# Mutations in a minibinder against a YceI-like protein

The target is a lipid/polyisoprenoid-binding YceI-like domain-containing protein from Opitutae.

Target sequence: MTKPLLLTLAFAISSVYATAEVEIYKIDPTHSSVKFSIRHFVSKTTGSFNQFEGTLIVDRDDLSNSSVEAIITVPSVNTANKKRDTHLQQDDYFAAEKHPLITFKSTHWAKTDNKDSFKVTGHLTMLETTKEVILDVDLLGFGPGMKGAQLSGWEATTQIDRTEWGILGGKPAVGAEVDITINIEAVKQ

Starting binder sequence: SNKMTEKQRKQLEKIYRELLIYIPKAKKKVAEAEANGGKGLEKAKADLQDLLDQLEEMFEIWKAYQ

Predicted complex (target, then binder):
């Protein structure tokens, strides 16, 4: 009697794990963008980071159980001005020699009134400082890509105060608030 | 003709007021580095020069909106 019960329990546990609908997506940096905007005197200056990577773990049954981790290569900063791009890598900005990476790791995905929109909380590390930030994340959709690829599309926005990470360069001419817009196409693994 | 909005004028005024605080502090840091055998003098001078360049650029923007 105990042997059949133990077999039944083990099978049920295996079935539960085998039926979890978790998908792994890798960010495609060639169809994605990481952009920022900041005040310079009375106007806005924009830039991007052109080299980054990341992984989304997507729970198709409940998107609020999903997670994301991303790494941005600081030397890939591009403001369409070579002198400014070099200056942004210096110690008064990103200190890229010592801190070549910006990282983000999500900790919580909160549902909103829109089923495709989430408040994603996570840890943003720049320089030696890690701070909690909240991203407004929209799922744009799932769909086919070329050669049988399966894709997911996402848009994330947030606003941060760079002085919280100790990034003080260019003040007061350069503002503290940074608007961030991220557009992601990711490929299912 | 370029017109400066009230918001832009207030932003430039705020930057100017902050520069009036930061520039004397940066000059003091240069003087301290000179008195301390030149340790950190190049950085202190570069930080001061950056603020002076900001002041000059702000003034050029102000003139462009006259």
């Amino acid at each position: 009697m105990t042997k059949p019960l133990l077999l039944t329990l083990a099978f049920a546990i295996s079935s539960v794990y085998a039926t979890a609908e978790v998908e792994i997506y890798k960010i495609d940096p060639t169809h994605s963008s990481v952009k920022f905007s900041i005040r310079h005197f009375v106007s806005k200056t924009t830039g991007s980071f052109n080299q980054f990577e990341g992984t989304l773990i997507v729970d198709r049954d409940d998107l609020s159980n999903s997670s994301v981790e991303a790494i941005i290569t600081v030397p890939s900063v591009n403001t369409a001005n070579k002198k400014r791009d070099t200056h942004l890598q210096q110690d008064d900005y990103f200190a890229a020699e010592k801190h070549p990476l910006i990282t983000f790791k999500s900790t919580h995905w909160a549902k909103t009134d829109n089923k495709d929109s989430f408040k994603v909380t996570g840890h943003l590390t720049m320089l030696e400082t890690t701070k909690e930030v909240i991203l407004d994340v929209d799922l744009l959709g799932f769909g086919p890509g070329m050669k049988g690829a399966q894709l997911s599309g996402w848009e994330a926005t947030t606003q941060i105060d760079r002085t919280e990470w100790g990034i003080l360069g260019g003040k007061p001419a350069v503002g503290a608030e940074v608007d961030i817009t991220i557009n992601i196409e990711a490929v299912k693994q | 003709s370029n017109k400066m909005t009230e918001k832009q004028r207030k932003q430039l005024e705020k930057i100017y007021r902050e520069l009036l605080i930061y520039i004397p502090k940066a000059k003091k840091k240069v003087a301290e580095a000179e008195a301390n055998g030149g340790k950190g003098l190049e950085k202190a001078k570069a930080d001061l020069q950056d603020l002076l360049d900001q002041l000059e650029e702000m003034f050029e923007i102000w003139k462009a909106y006259q």

All structures and outcomes here come from computational prediction and evaluation of the interface, not from measurement.

## Y22M and Y65R

In the starting binder, the initial reference, Tyr22 on helix 1 rests against target Pro172, while Tyr65 on helix 2 only grazes target Val42. Replacing them with methionine and arginine is predicted to be advantageous, and this mutant becomes the reference. Met22 keeps the proline contact, and Arg65 has no consistent partner on the target. A flexible, nonpolar side chain may fit the proline ring better than tyrosine does, but either mutation could account for the gain.

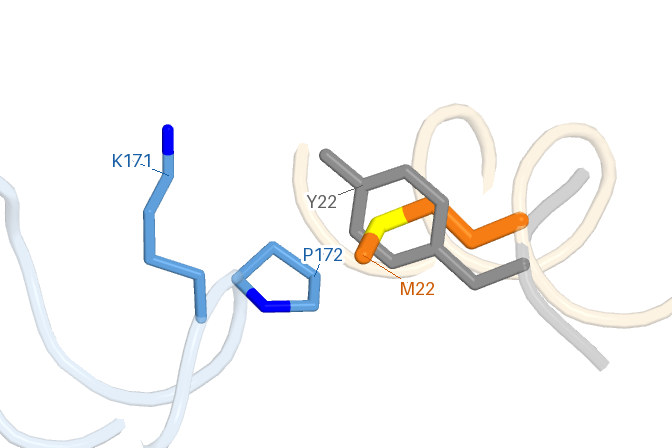
Y22M beside target Lys171 and Pro172, with the old side chain in gray, the new one in orange and target residues in blue. In every panel, a dashed line is a polar contact in that particular model; the text counts only contacts that most of the models share.

## Q8E and K25E

Both mutations add glutamate to helix 1, where Gln8 lies against target Val42 and Lys25 makes no lasting target contact. The mutant ranks about level with the reference, which is retained. Glu8 still meets Val42 and Glu25 stays out of the interface. Glutamate and glutamine are nearly the same shape, which probably preserves the fit.

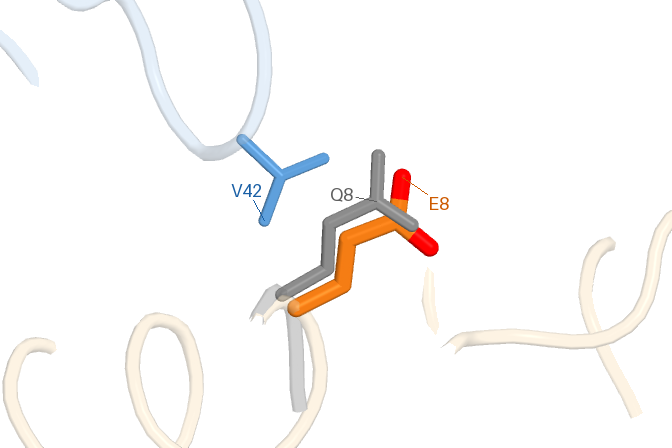
Q8E next to target Val42.

## Q8E and K45E

The mutation of binder Gln8, the neighbor of target Val42, is now paired with one at Lys45, a helix 2 residue outside the interface. The pair is predicted to be tolerated, with no real gain, so the reference stands. Glu8 again holds the valine contact, and Glu45 does not engage the target.

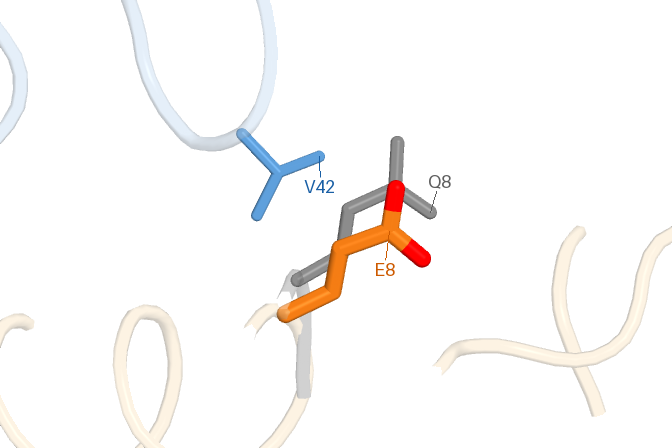
Binder mutation Q8E shown with target Val42.

## Q8R and D50A

Arginine replaces binder Gln8 beside target Val42, and alanine replaces Asp50 on helix 2, which brushes target Gly170. Computed binding goes down, and neither mutation is kept. Arg8 maintains the Val42 contact and even hydrogen-bonds to its backbone, while Ala50 loses touch with the target. The added bond does not explain the result. Both mutations make the binder more positive, which may be unfavorable near target Arg39 and Lys171.

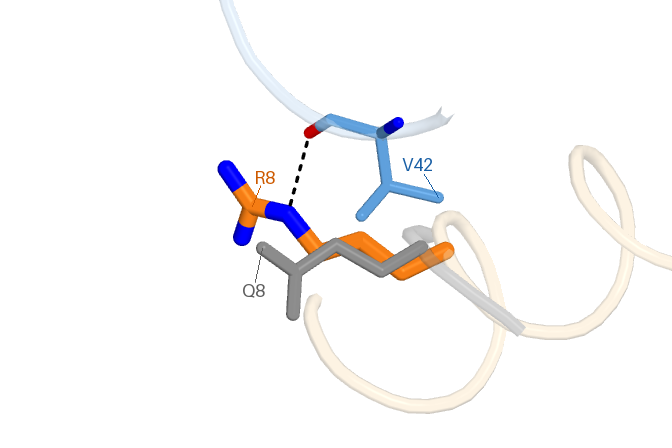
Q8R alongside target Val42.

## Q8F, L19E, M22L and R65N

In the reference, Gln8 contacts target Val42, Leu19 and Met22 both lean on target Pro172, and Arg65 has no regular partner. With all four replaced, the modelled interface deteriorates sharply, and the mutant is dropped. Phe8 still reaches Val42, Glu19 and Leu22 still reach Pro172, and Asn65 remains unengaged. One plausible cost is the charge of Glu19 against a nonpolar ring, although no mutation is isolated here.

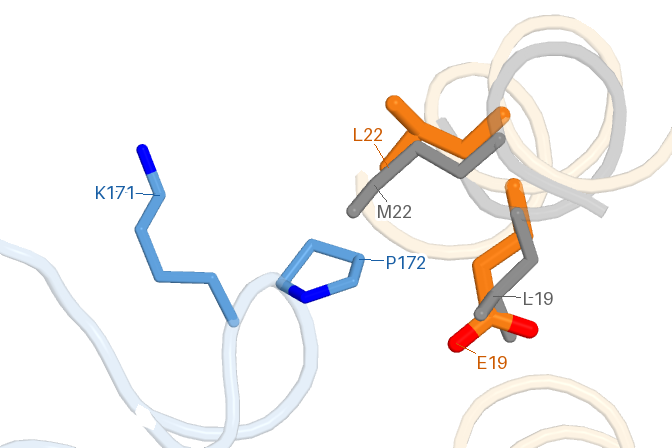
M22L and L19E near target Lys171 and Pro172.

## Q11Y, Q54S, E57L and M58I

Binder Gln11 lies against target Arg39 and Val42, and binder Glu57 and Met58 flank target Phe41. Gln54, on helix 2, hydrogen-bonds to the target backbone at Gly170, Lys171 and Ala173 and also rests on Ala173. The mutant ranks far lower and is set aside. It has no reliably predicted placement on the target, so new contacts cannot be assigned. Serine is probably too short to reproduce the backbone bonds of Gln54, but the other mutations may also contribute.

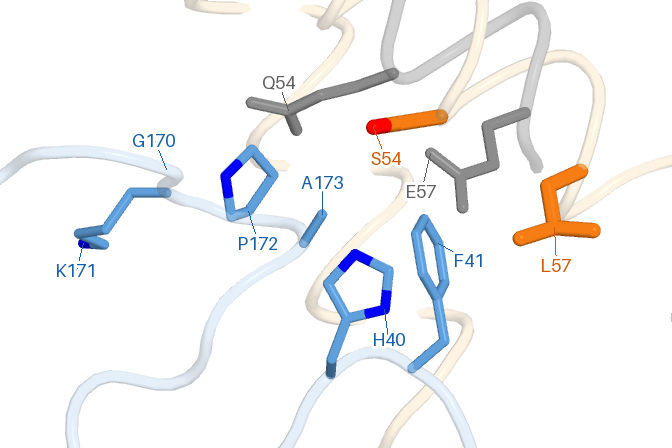
Q54S and E57L with target His40, Phe41 and the Gly170 to Ala173 segment.

## L19M and L51S

Two binder leucines change: Leu19, which sits against target Pro172, and Leu51 on helix 2, which lightly touches target Lys171 and Pro172. This combination is predicted to be severely damaging and is not carried forward. Met19 retains the proline contact, whereas Ser51 no longer engages the target. So small a contact change hardly explains the drop. Leu51 may help hold the helices together beneath the target loop, a role a small polar residue would fill poorly.

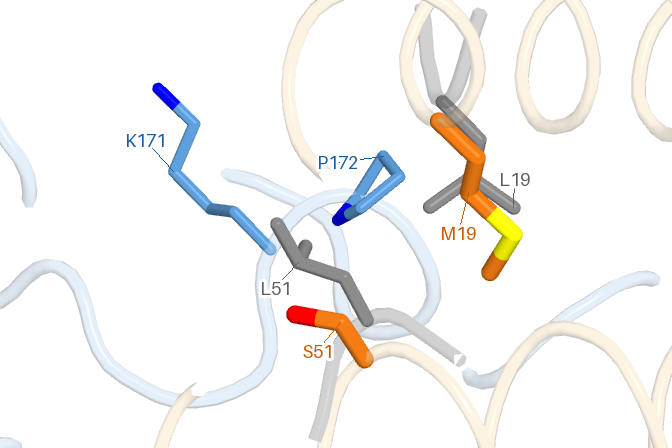
L19M and L51S close to target Lys171 and Pro172.

## L19F and M22K

Binder Leu19 and Met22, both in contact with target Pro172, become an aromatic and a charged residue. The mutant ranks lower, leaving the reference in place. Both new side chains still meet Pro172, but binder Gln54 loses its hydrogen bond to the backbone of target Gly170. The bulk of Phe19, or the charge of Lys22 near target Lys171, may shift the loop enough to disturb a bond made from the other helix.

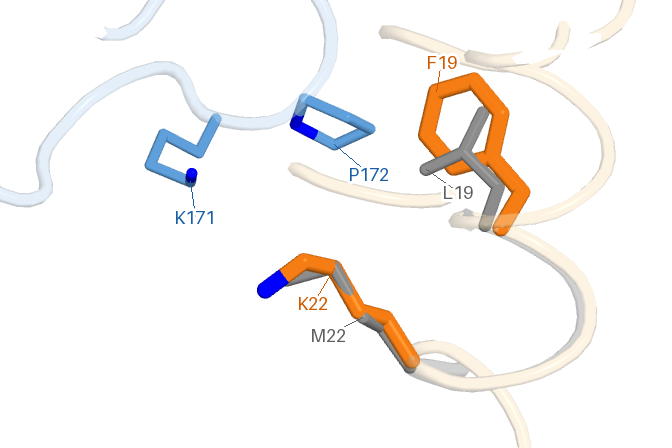
M22K and L19F beside target Lys171 and Pro172.

## L12S and E57Q

Leu12 on helix 1 sits against target Val42, and Glu57 on helix 2 lies along target Phe41. When they become serine and glutamine, the modelled interface deteriorates, so both mutations are discarded. Gln57 keeps the Phe41 contact, but Ser12 only skims Val42. Lost hydrophobic cover over the valine is a likely cause, though removing the charge at position 57 may matter too.

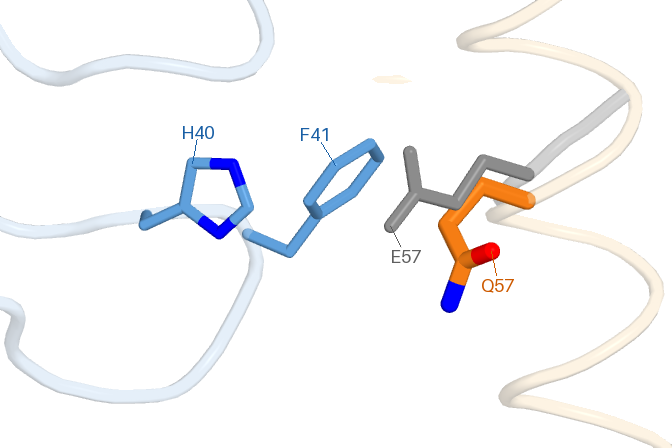
E57Q with target His40 and Phe41.

## M4L, Q8E, E13R and M58L

Binder Met4, in a loop, and Glu13, on helix 1, have no persistent target contacts. Gln8 adjoins target Val42, and Met58 rests on target Phe41. Computed binding goes up, and the new reference carries all four mutations. Leu4 and Arg13 stay clear of the target, Glu8 keeps Val42, and Leu58 only brushes Phe41, so the contacts offer no obvious explanation. Because Q8E brought no gain in earlier pairings, the benefit more likely involves the other mutations, perhaps through packing within the binder.

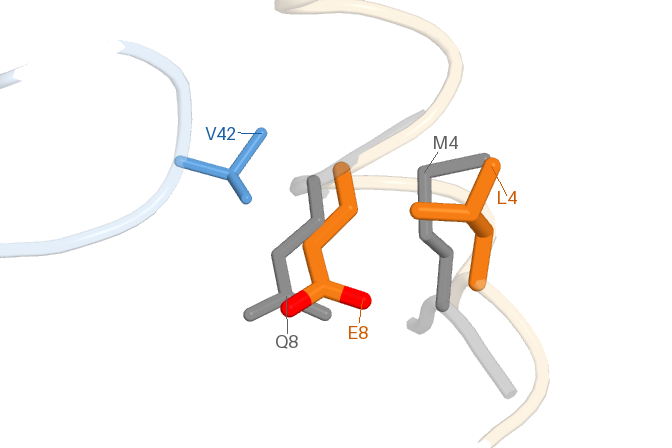
Q8E and M4L, drawn with target Val42.

## L58M and R65K

In the current reference, Leu58 makes light contact with target Phe41, and Arg65 with target Val42. Restoring methionine at position 58 while placing lysine at 65 is predicted to be damaging, and the reference is unchanged. Met58 regains fuller contact with Phe41, but Lys65 is unengaged and binder Ile15 loses its contact with target Ala173. Leucine may let the helices sit better across the site, although the effect of R65K cannot be separated.

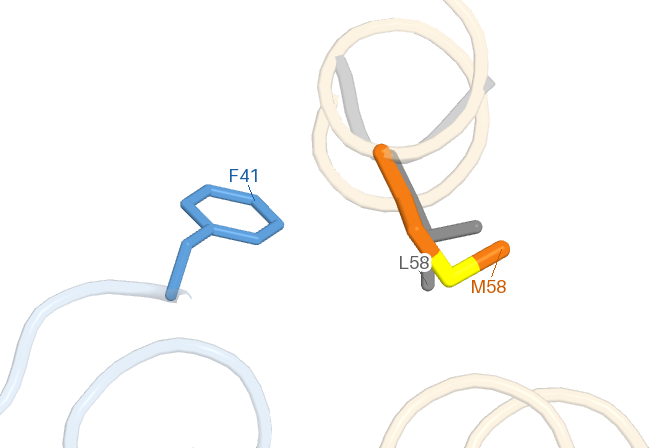
L58M next to target Phe41.

## Q11E, I15N, Q54S and E57K

Binder Ile15 bridges two target loops, touching Phe41 in one and Pro172 and Ala173 in the other. Around it, binder Gln11 meets target Arg39 and Val42, Gln54 bonds to the target backbone at Gly170, Lys171 and Ala173, and Glu57 meets target Phe41. Computed binding goes down steeply, and the mutant is rejected. Its position on the target is too uncertain to assign contacts. Making the central isoleucine polar while shortening Gln54 probably removes both hydrophobic contact and backbone bonding.

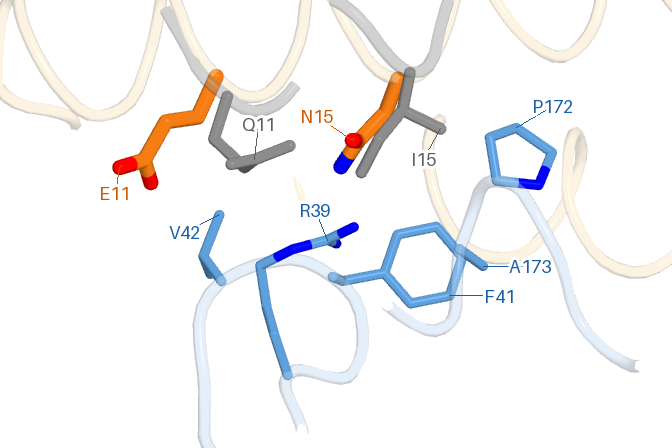
I15N and Q11E with target Arg39, Phe41, Val42, Pro172 and Ala173, the mutant superimposed on the reference.

## Q11S and I15W

Serine shortens binder Gln11, which contacts target Arg39 and Val42. Tryptophan enlarges binder Ile15, which sits among target Phe41, Pro172 and Ala173. The mutant ranks far below the reference and is not adopted. No dependable arrangement of the complex emerges. Tryptophan may be too large for the space between the loops, but position 11 changes in every mutant that alters Ile15, so their contributions remain entangled.

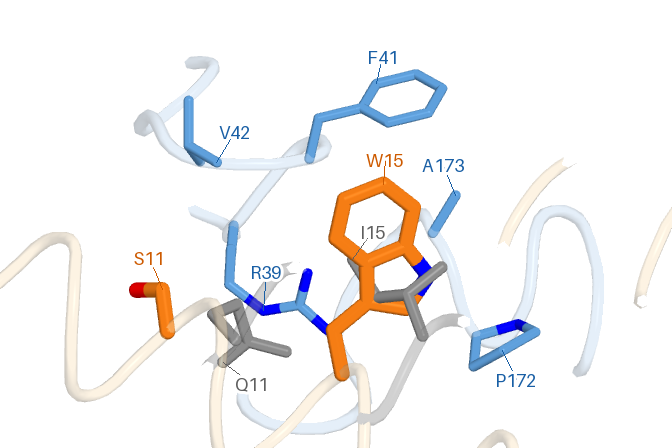
I15W and Q11S among target Arg39, Phe41, Val42, Pro172 and Ala173.

## E8Q and R13M

Binder Glu8, against target Val42, returns to glutamine, and Arg13, outside the interface, becomes methionine. Computed binding is essentially unchanged, and the reference keeps Glu8 and Arg13. Gln8 contacts Val42 as before, and Met13 stays off the target. This suggests that the earlier gain owes more to M4L, M58L or both than to positions 8 and 13.

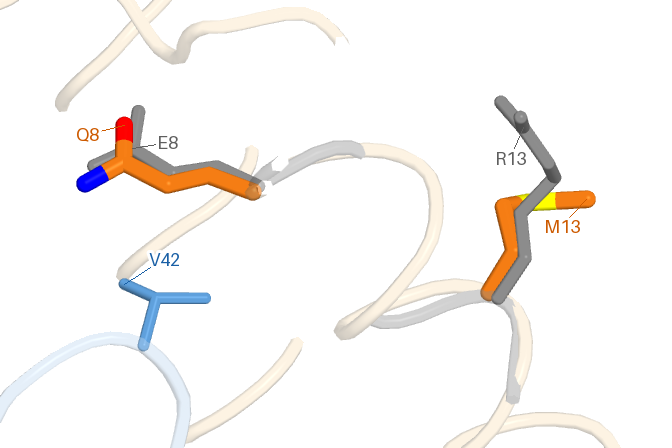
E8Q beside target Val42.

## E8D, L12F, L51P and L58K

In the reference, Glu8 contacts target Val42, and Leu12 contacts both Phe41 and Val42. Binder Leu51 grazes target Lys171 and Pro172, and Leu58 grazes target Phe41. The mutations are predicted to be highly damaging together, and none is kept. The model cannot place this binder with confidence. Proline probably disrupts helix 2, and Lys58 brings charge to a hydrophobic position, though the helix 1 mutations could add to the loss.

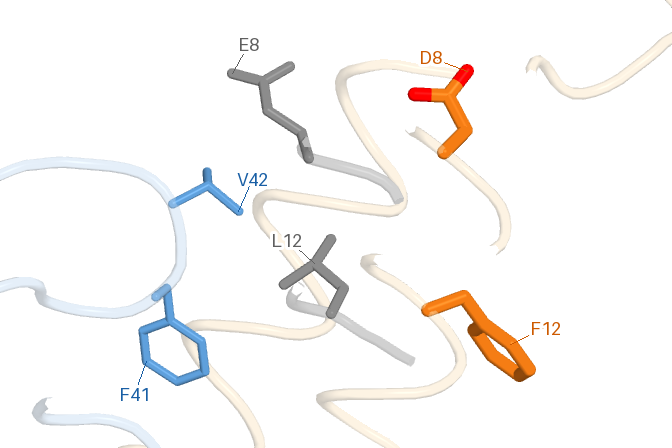
L12F and E8D with target Phe41 and Val42, the mutant superimposed on the reference.

## The resulting design and the target's preferences

The best design carries M4L, Q8E, E13R, Y22M, M58L and Y65R. It ranks far higher than the starting binder, and its interface is predicted with confidence.

Final binder sequence: SNKLTEKERKQLRKIYRELLIMIPKAKKKVAEAEANGGKGLEKAKADLQDLLDQLEELFEIWKARQ

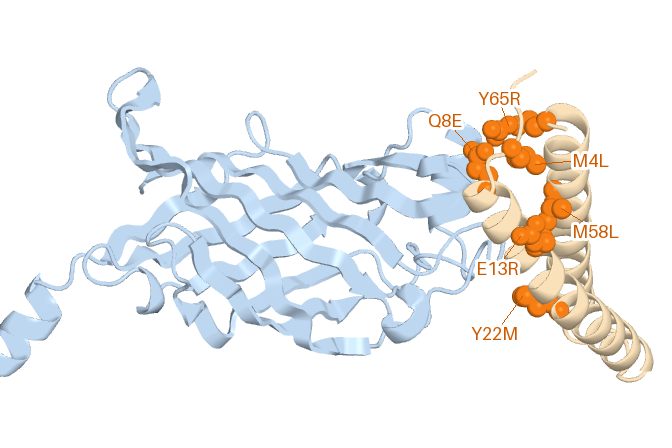
The final complex, with the target in pale blue, the binder in pale orange and side chains that differ from the start as orange spheres.

The predictions favor a binder that covers target Phe41, Val42 and Pro172 with medium-sized nonpolar side chains. On the binder, Ile15 spans the two loops, Leu12 and Ile61 meet Phe41, Leu12 also covers Val42, and Leu19 and Met22 sit against Pro172. Gln54 supplies an amide long enough to reach the target backbone at Gly170, Lys171 and Ala173. Longer polar side chains complete the binder's face: Gln11 at target Arg39 and Val42, Glu18 at Pro172, Glu57 at Phe41, and either glutamate or glutamine at position 8 beside Val42.

The predictions also favor keeping binder Leu51 and Leu58, despite their light target contacts. They disfavor mutants that shorten Gln54, make positions 12, 15 or 19 polar or aromatic, put lysine at 22 or 58, or introduce proline into helix 2. Since every mutant combines mutations, these preferences for individual positions remain inferences.